# Side-chain replacements in a minibinder against a PTS EIIA type-4 domain

Target, a PTS EIIA type-4 domain-containing protein from Gammaproteobacteria: MSVGLVIVTHGETGATLIGEAEFILGEKLEAVQFVAFEHSEGHQKEIFRIHESIESAQTGDGVLVLTDLMGASPSNRVAVLLEHFDAVMVTGVNLAMLLCVWANRDMPLGQLTRKAAECGRRSVKIFQE

Starting binder, 63 residues: MSRAEIIEALFKILNKVWEAIEALEERAKKRGGMSESDRKLYRELEKEDDMVFMRLFKIAANA

Predicted starting complex, target first:
């Protein structure tokens, strides 16, 4: 896998998404990193865990971080971390986005990032009569 | 084919559909609007996008 993949969610949402993706695919999502974002742990501990996850996911080809919600804007410290490690963050992770990213995992970071956002949005359908 | 392989193939199809939509949108932007043939093709591509996602949804439901 050329792009490193990190999933950061409030609580265990990310672990559940990974488990369901594995069940649907019938295979393990090898080397995917998961971080539970726990507000009770304090700001510095949260940034440290995200930092460790991005380092662990490094392949030399960048890191894509998929997250549920990070508030209205990420902290300056998170933004600096992303720039330092050639990492891009995409919010609004859902099951379709994760499956899509996995299916396209050999794409370069820039292309994969755009694909993740596109998959997430296009998978949302309104069913009416 | 395994479920993983089928799902990968479906996303490959979606990639092509989305590329075609993007190309259509670029032509329309340069022209200042969509032609009638562009709008017909756009509707067909959106229908294919929906059908492929419905196939993905069925695979997930039957896993």
């Amino acid at each position: 896998m050329s792009v490193g993949l990190v999933i950061v969610t409030h609580g265990e949402t990310g672990a559940t998404l990974i488990g369901e993706a594995e069940f649907i695919l019938g295979e393990k999502l090898e080397a995917v990193q998961f971080v539970a974002f726990e507000h009770s742990e304090g700001h510095q501990k949260e940034i440290f865990r995200i930092h460790e996850s991005i380092e662990s996911a490094q392949t030399g080809d960048g890191v894509l971080v998929l997250t549920d919600l990070m508030g209205a804007s990420p902290s300056n410290r998170v933004a600096v971390l992303l720039e330092h490690f050639d990492a891009v963050m995409v919010t609004g992770v859902n099951l379709a986005m994760l499956l899509c990213v996995w299916a396209n995992r050999d794409m370069p970071l820039g292309q994969l990032t755009r694909k993740a956002a596109e998959c997430g949005r296009r998978s949302v359908k309104i069913f009416q009569e | 084919m395994s479920r993983a392989e089928i799902i990968e193939a479906l996303f490959k199809i979606l990639n092509k559909v989305w590329e075609a939509i993007e190309a259509l949108e670029e032509r329309a932007k340069k022209r200042g609007g969509m032609s009638e043939s562009d709008r017909k093709l756009y509707r067909e591509l959106e229908k294919e996008d929906d059908m492929v996602f419905m196939r993905l949804f069925k695979i997930a439901a039957n896993a």

The site on the target comprised a hydrophobic stretch from Phe23 to Leu25, a helical surface around Leu99, Cys100 and Ala103, and a charged region containing Lys115, Glu118, Arg122 and Lys125. The binder met it with two helices. All structures and outcomes described here were computed, and none was measured experimentally. Each candidate was made from and compared with the baseline, the best design up to that point.

## The charged region and the adjoining hydrophobic surface

The first candidate changed Asp49 to Ser in binder helix 2, where the aspartate formed a salt bridge with target Lys125. The variant was predicted to engage the target about as strongly as the baseline did, and was not kept. Serine made no stable contact, suggesting that the bridge was dispensable in this setting.

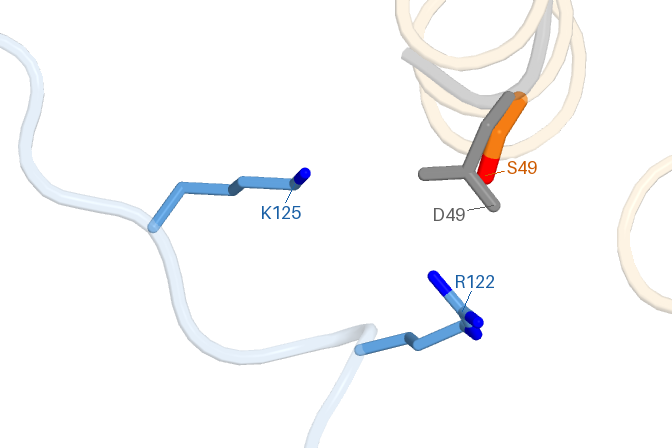
Asp49 to Ser, with the old side chain in gray, the new one in orange, and target Arg122 and Lys125 in blue. Here and below, any dashes link polar atoms that lie close in one sampled model; the text follows the consensus of the predictions, so the two can differ.

Ile21 to Met replaced a helix 1 residue that only grazed target Arg122. The computed verdict was a probably neutral change, so the baseline stood. Methionine packed against Arg122, but binder Glu46 lost its salt bridge to that arginine, possibly offsetting the gain.

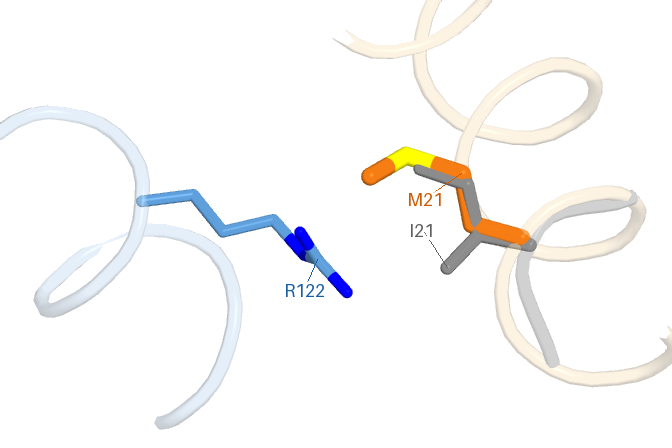
Ile21 to Met beside target Arg122.

Phe11 to Met came with Asp49 to Glu. Phe11, in helix 1, rested against target Leu99, Cys100, Ala103 and Cys119, while Asp49 paired with target Lys125. This variant was predicted to bind worse. Glu49 bridged both Arg122 and Lys125 of the target, but Met11 no longer reached Cys119. Losing the broad aromatic ring may have outweighed the added bridge, although the two replacements were not separated.

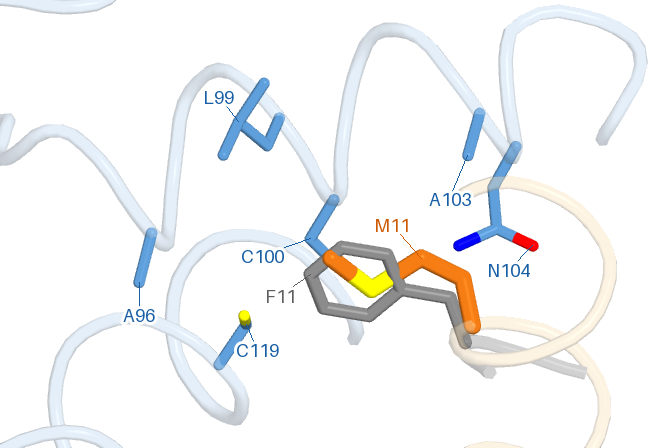
Phe11 to Met among target Ala96, Leu99, Cys100, Ala103, Asn104 and Cys119.

## The contact face of helix 1

The next candidate combined Ala4 to Leu with Trp18 to Lys. Ala4 touched target Leu25 and Glu27 and shared a backbone hydrogen bond with Leu25; Trp18 lay across target Lys115, Glu118, Cys119 and Arg122. The expected effect was much weaker binding. The binder could not be placed reliably, leaving no contacts to show which replacement was responsible.

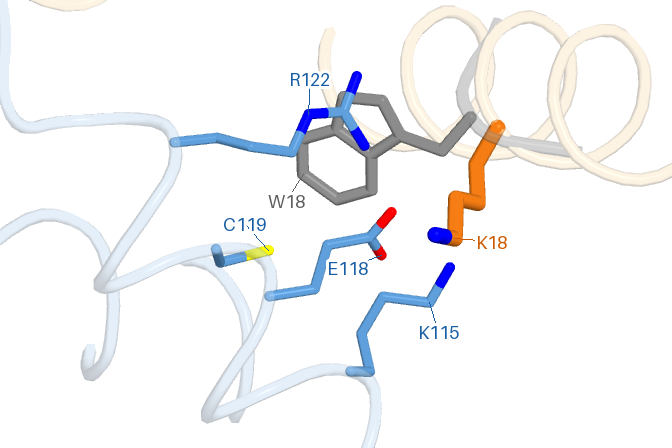
Trp18 to Lys with target Lys115, Glu118, Cys119 and Arg122.

Asn15 to Glu was paired with Ile21 to Val. Asn15 hydrogen-bonded to target Asn104 and Lys115, whereas Ile21 hardly reached target Arg122. With both replacements, the binder was predicted to bind far less avidly. No dependable bound arrangement emerged. Glutamate is longer than asparagine and lacks its hydrogen-bond donor, which might have mattered, but the valine could not be excluded as a cause.

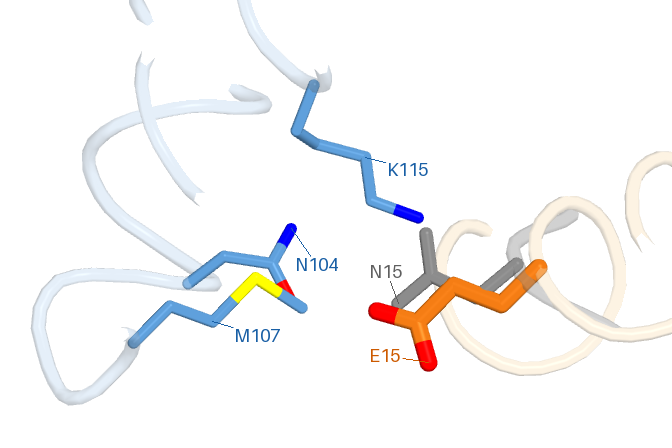
Asn15 to Glu with target Asn104, Met107 and Lys115.

Trp18 to His put a smaller ring at the position spanning target Lys115, Glu118, Cys119 and Arg122. Where this replacement was made, predicted affinity climbed, and the candidate became the baseline. His18 packed against Glu118 and Arg122 and hydrogen-bonded to Glu118. A compact polar ring plausibly suited these charged surroundings better than the bulky indole.

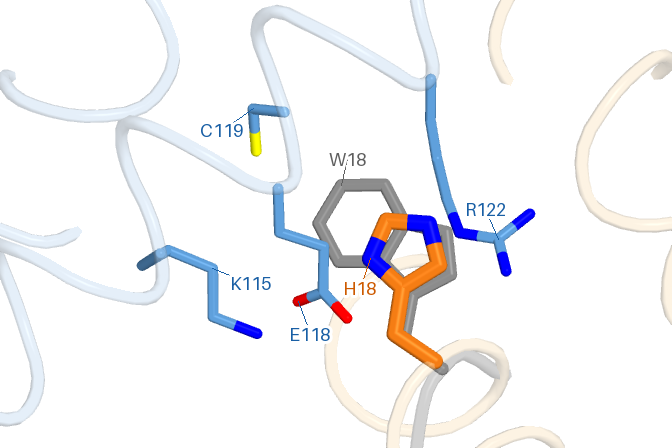
Trp18 to His with target Lys115, Glu118, Cys119 and Arg122.

Arg3 to Leu altered the start of helix 1, where arginine hydrogen-bonded to the backbone of target Phe23 and Ile24. In the prediction, this variant engaged the target far less strongly than the His18 baseline did. Its placement was uncertain. Leucine's side chain cannot donate hydrogen bonds, so an anchor was probably lost.

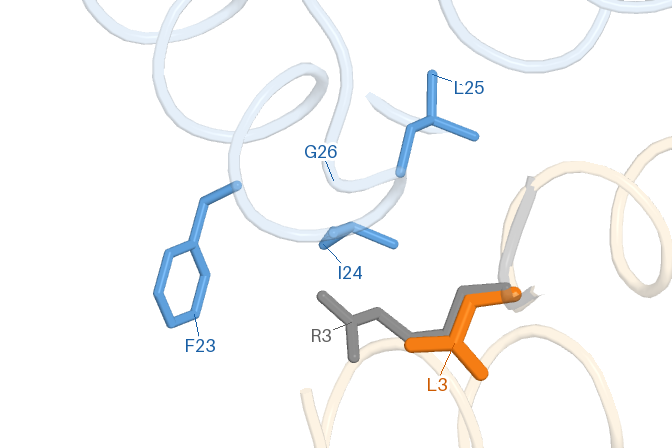
Arg3 to Leu with target Phe23, Ile24, Leu25 and Gly26.

## Polar contacts and packing across both helices

Asp49 to Gln removed the charge that paired with target Lys125. By prediction, this was probably a much worse binder. Gln49 hydrogen-bonded to the backbone of target Arg122, the binder shifted, and its His18 lost the bond to target Glu118. Since serine had been tolerated earlier, the rearrangement seemed a likelier cause than charge loss alone.

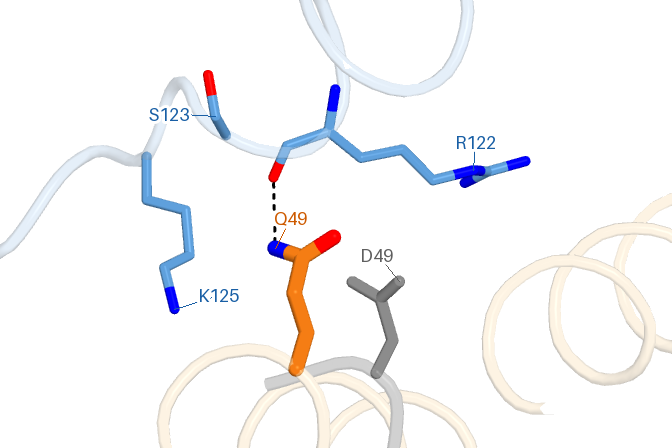
Asp49 to Gln near target Arg122, Ser123 and Lys125.

Asn15 to Thr replaced the amide that hydrogen-bonded to target Asn104 and Lys115. The modelled variant bound the target worse. Threonine still leaned on Lys115 but made neither bond, suggesting that this position needed the reach and geometry of asparagine.

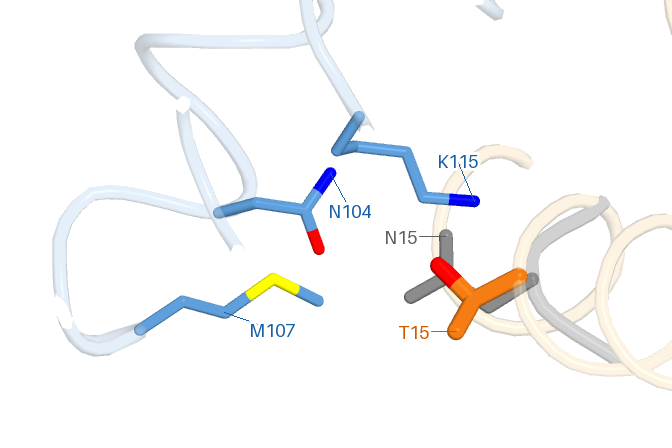
Asn15 to Thr with target Asn104, Met107 and Lys115.

Ile7 to Val and Phe53 to Ile shrank one side chain in each helix. Ile7 touched target Leu25, and Phe53 covered target Arg122, Ser123 and Lys125. The likely effect, as computed, was far weaker binding. Val7 retained Leu25, while Ile53 lost Arg122. Reduced packing was a plausible cause, though neither replacement was tested alone.

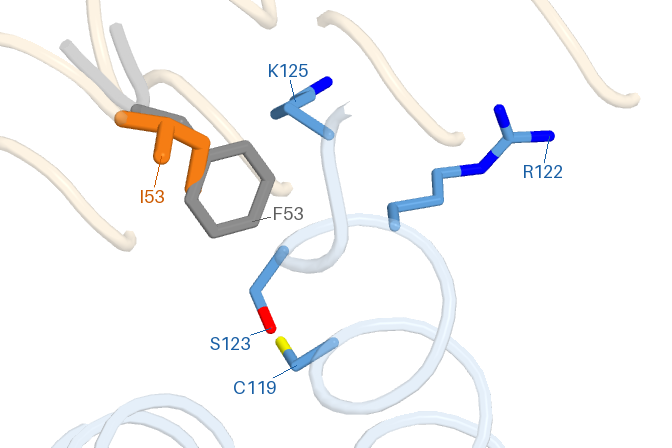
Phe53 to Ile with target Cys119, Arg122, Ser123 and Lys125.

Ala60 to Ser added a hydroxyl late in helix 2, where alanine met target Ile24. With serine, the binder was expected to bind less avidly. The contact persisted, so the cost may have come from holding a polar group against a hydrophobic side chain.

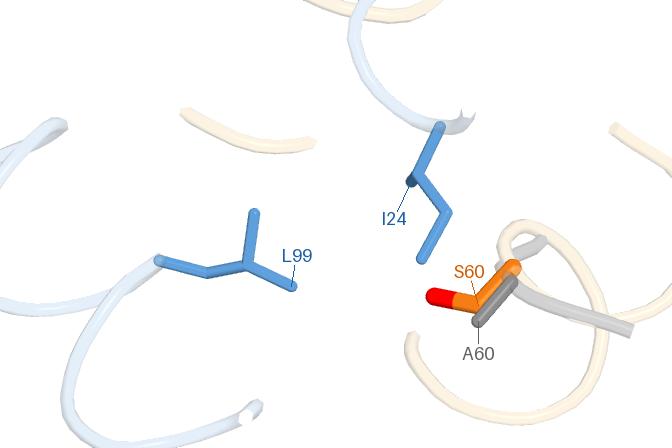
Ala60 to Ser near target Ile24 and Leu99.

## Helix 1 opposite target Ala103, Glu118 and Arg122

Glu8 to Lys and Glu22 to Arg reversed two charges on helix 1. Glu8 only brushed target Ala103, and Glu22 lay near the similarly charged target Glu118. With this pair in place, predicted affinity climbed sharply, and both joined His18 in the baseline. Lys8 packed against target Trp102 and Ala103, while Arg22 formed a salt bridge with Glu118 despite lying near target Lys115. Binder Ala4 also reached Trp102, and binder Asp49 gained a bridge to target Arg122. Both added packing and a switch from repulsion to attraction could have helped, in unknown shares.

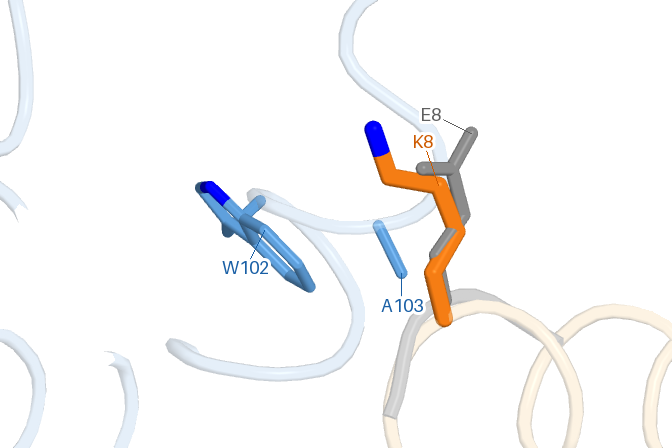
Glu8 to Lys beside target Trp102 and Ala103.

Ile21 to Met was tried on this baseline, in which isoleucine already rested against target Arg122. The variant engaged the target about as strongly as the baseline did in the prediction, and was set aside. Met21 kept the contact. Binder Glu25 bridged Arg122 in place of binder Glu46 and Asp49, and His18 lost its hydrogen bond to target Glu118, suggesting that this polar network could rearrange at little cost.

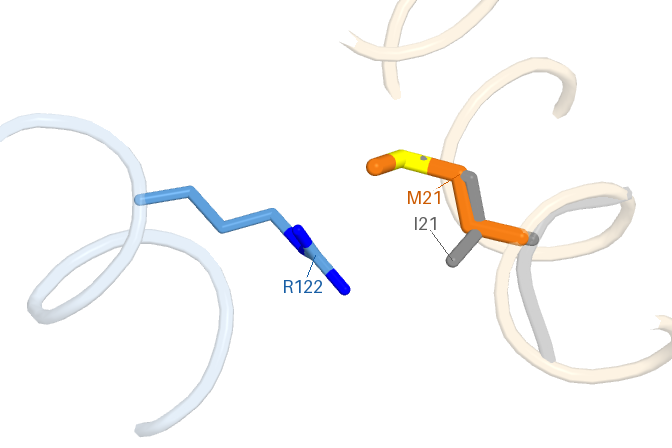
Ile21 to Met next to target Arg122.

Ile7 to Val was then combined with His18 to Asp. Ile7 contacted target Leu25, while His18 bonded to target Glu118 and lay against target Arg122. The computed result pointed to a much worse binder. Val7 touched target Leu25 and Trp102. Asp18 bridged target Lys115 and Arg122 but sat close to Glu118, and binder Glu46 and Asp49 lost their Arg122 bridges. Repulsion from Glu118 may have outweighed the new pairings, although the valine's part remained unresolved.

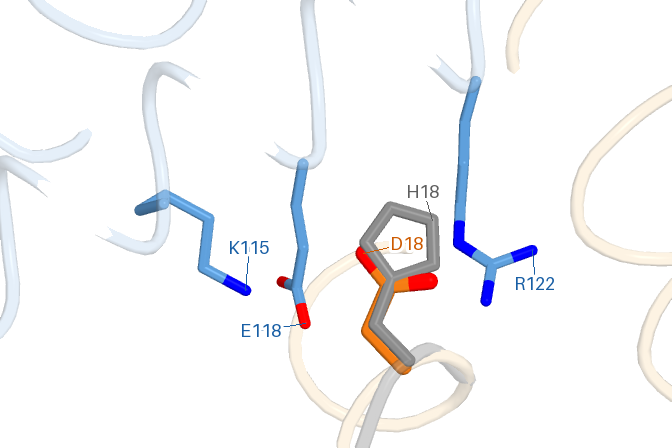
His18 to Asp among target Lys115, Glu118 and Arg122.

## Salt bridges and hydrophobic contacts of the helix pair

Lys12 to Thr accompanied Asp49 to Ser. Lys12, in helix 1, hydrogen-bonded to target Asn104 and the backbone of target Ala103; Asp49 bridged target Arg122 and Lys125. The variant was predicted to bind worse. Thr12 held no lasting contact, and Ser49 only skimmed Arg122. Either loss could have mattered, since serine's earlier neutral result came from a different baseline.

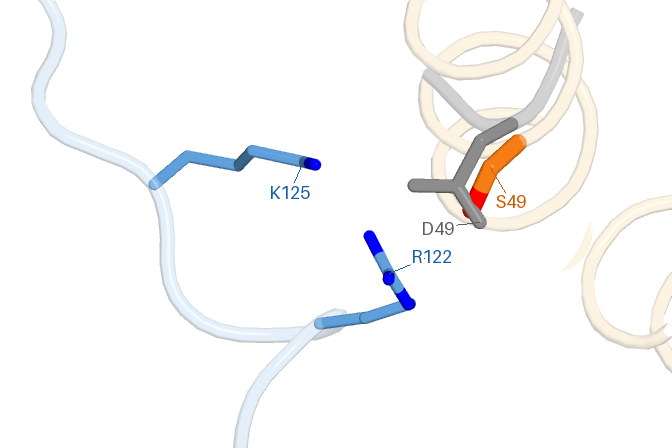
Asp49 to Ser near target Arg122 and Lys125.

Asp49 to Ala, made alone, removed the carboxylate that paired with target Arg122 and Lys125. The expected effect was that binding became much weaker. Alanine found no consistent partner, and binder Phe11 lost contact with target Cys119. Asp49 may have mattered more now that it held both bridges, but the contacts did not fully explain the contrast with serine.

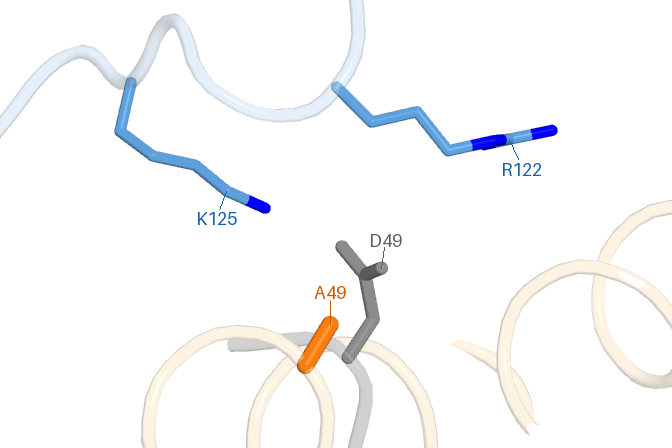
Asp49 to Ala near target Arg122 and Lys125.

Phe11 to Leu was paired with Ala60 to Val. Phe11 lay against target Leu99, Cys100, Ala103 and Cys119, and Ala60 against target Ile24. With these replacements, the binder was predicted to bind far less avidly. Val60 kept Ile24, but Leu11 missed Cys119, as methionine had, and binder Ala63 lost target Phe23. Poorer filling at position 11, crowding at position 60, or both could have been responsible.

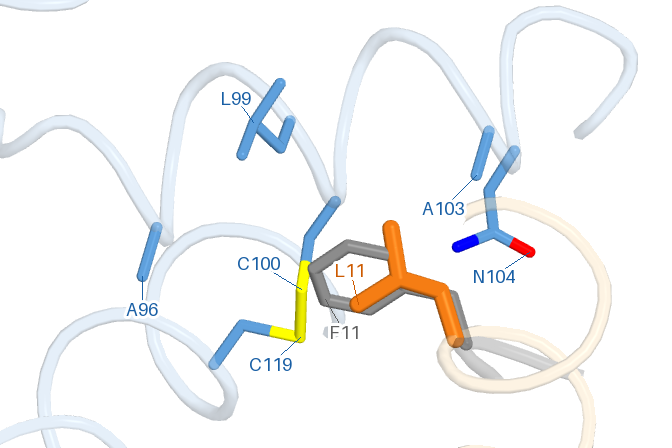
Phe11 to Leu among target Ala96, Leu99, Cys100, Ala103, Asn104 and Cys119.

## The whole interface

The best design carried Glu8 to Lys, Trp18 to His and Glu22 to Arg, and was predicted to bind far better than the starting binder, with a confidently modelled interface.

Final binder: MSRAEIIKALFKILNKVHEAIRALEERAKKRGGMSESDRKLYRELEKEDDMVFMRLFKIAANA

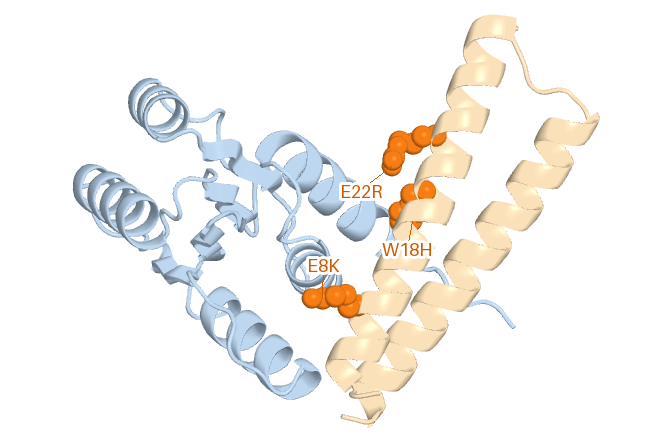
The final complex, with the target in pale blue, the binder in pale orange, and side chains that differ from the start as orange spheres.

On binder helix 1, the predictions favored hydrogen-bonding side chains matched to their partners: Arg3 for the target backbone at Phe23 and Ile24, Asn15 for target Asn104 and Lys115, and His18 for target Glu118. They also favored long, positive side chains at positions 8 and 22, tested only together, facing target Trp102 and Glu118. On helix 2, they favored a short acid at 49 toward target Arg122 and Lys125, and a small nonpolar residue at 60 against target Ile24.

Aromatic rings at binder positions 11 and 53, along with Ile7 and Lys12, appeared worth keeping, though that evidence came from paired replacements. The predictions argued against leucine at 3, threonine at 15, glutamine or alanine at 49 and serine at 60, and more tentatively against lysine or aspartate at 18, where the target presented both positive and negative charge.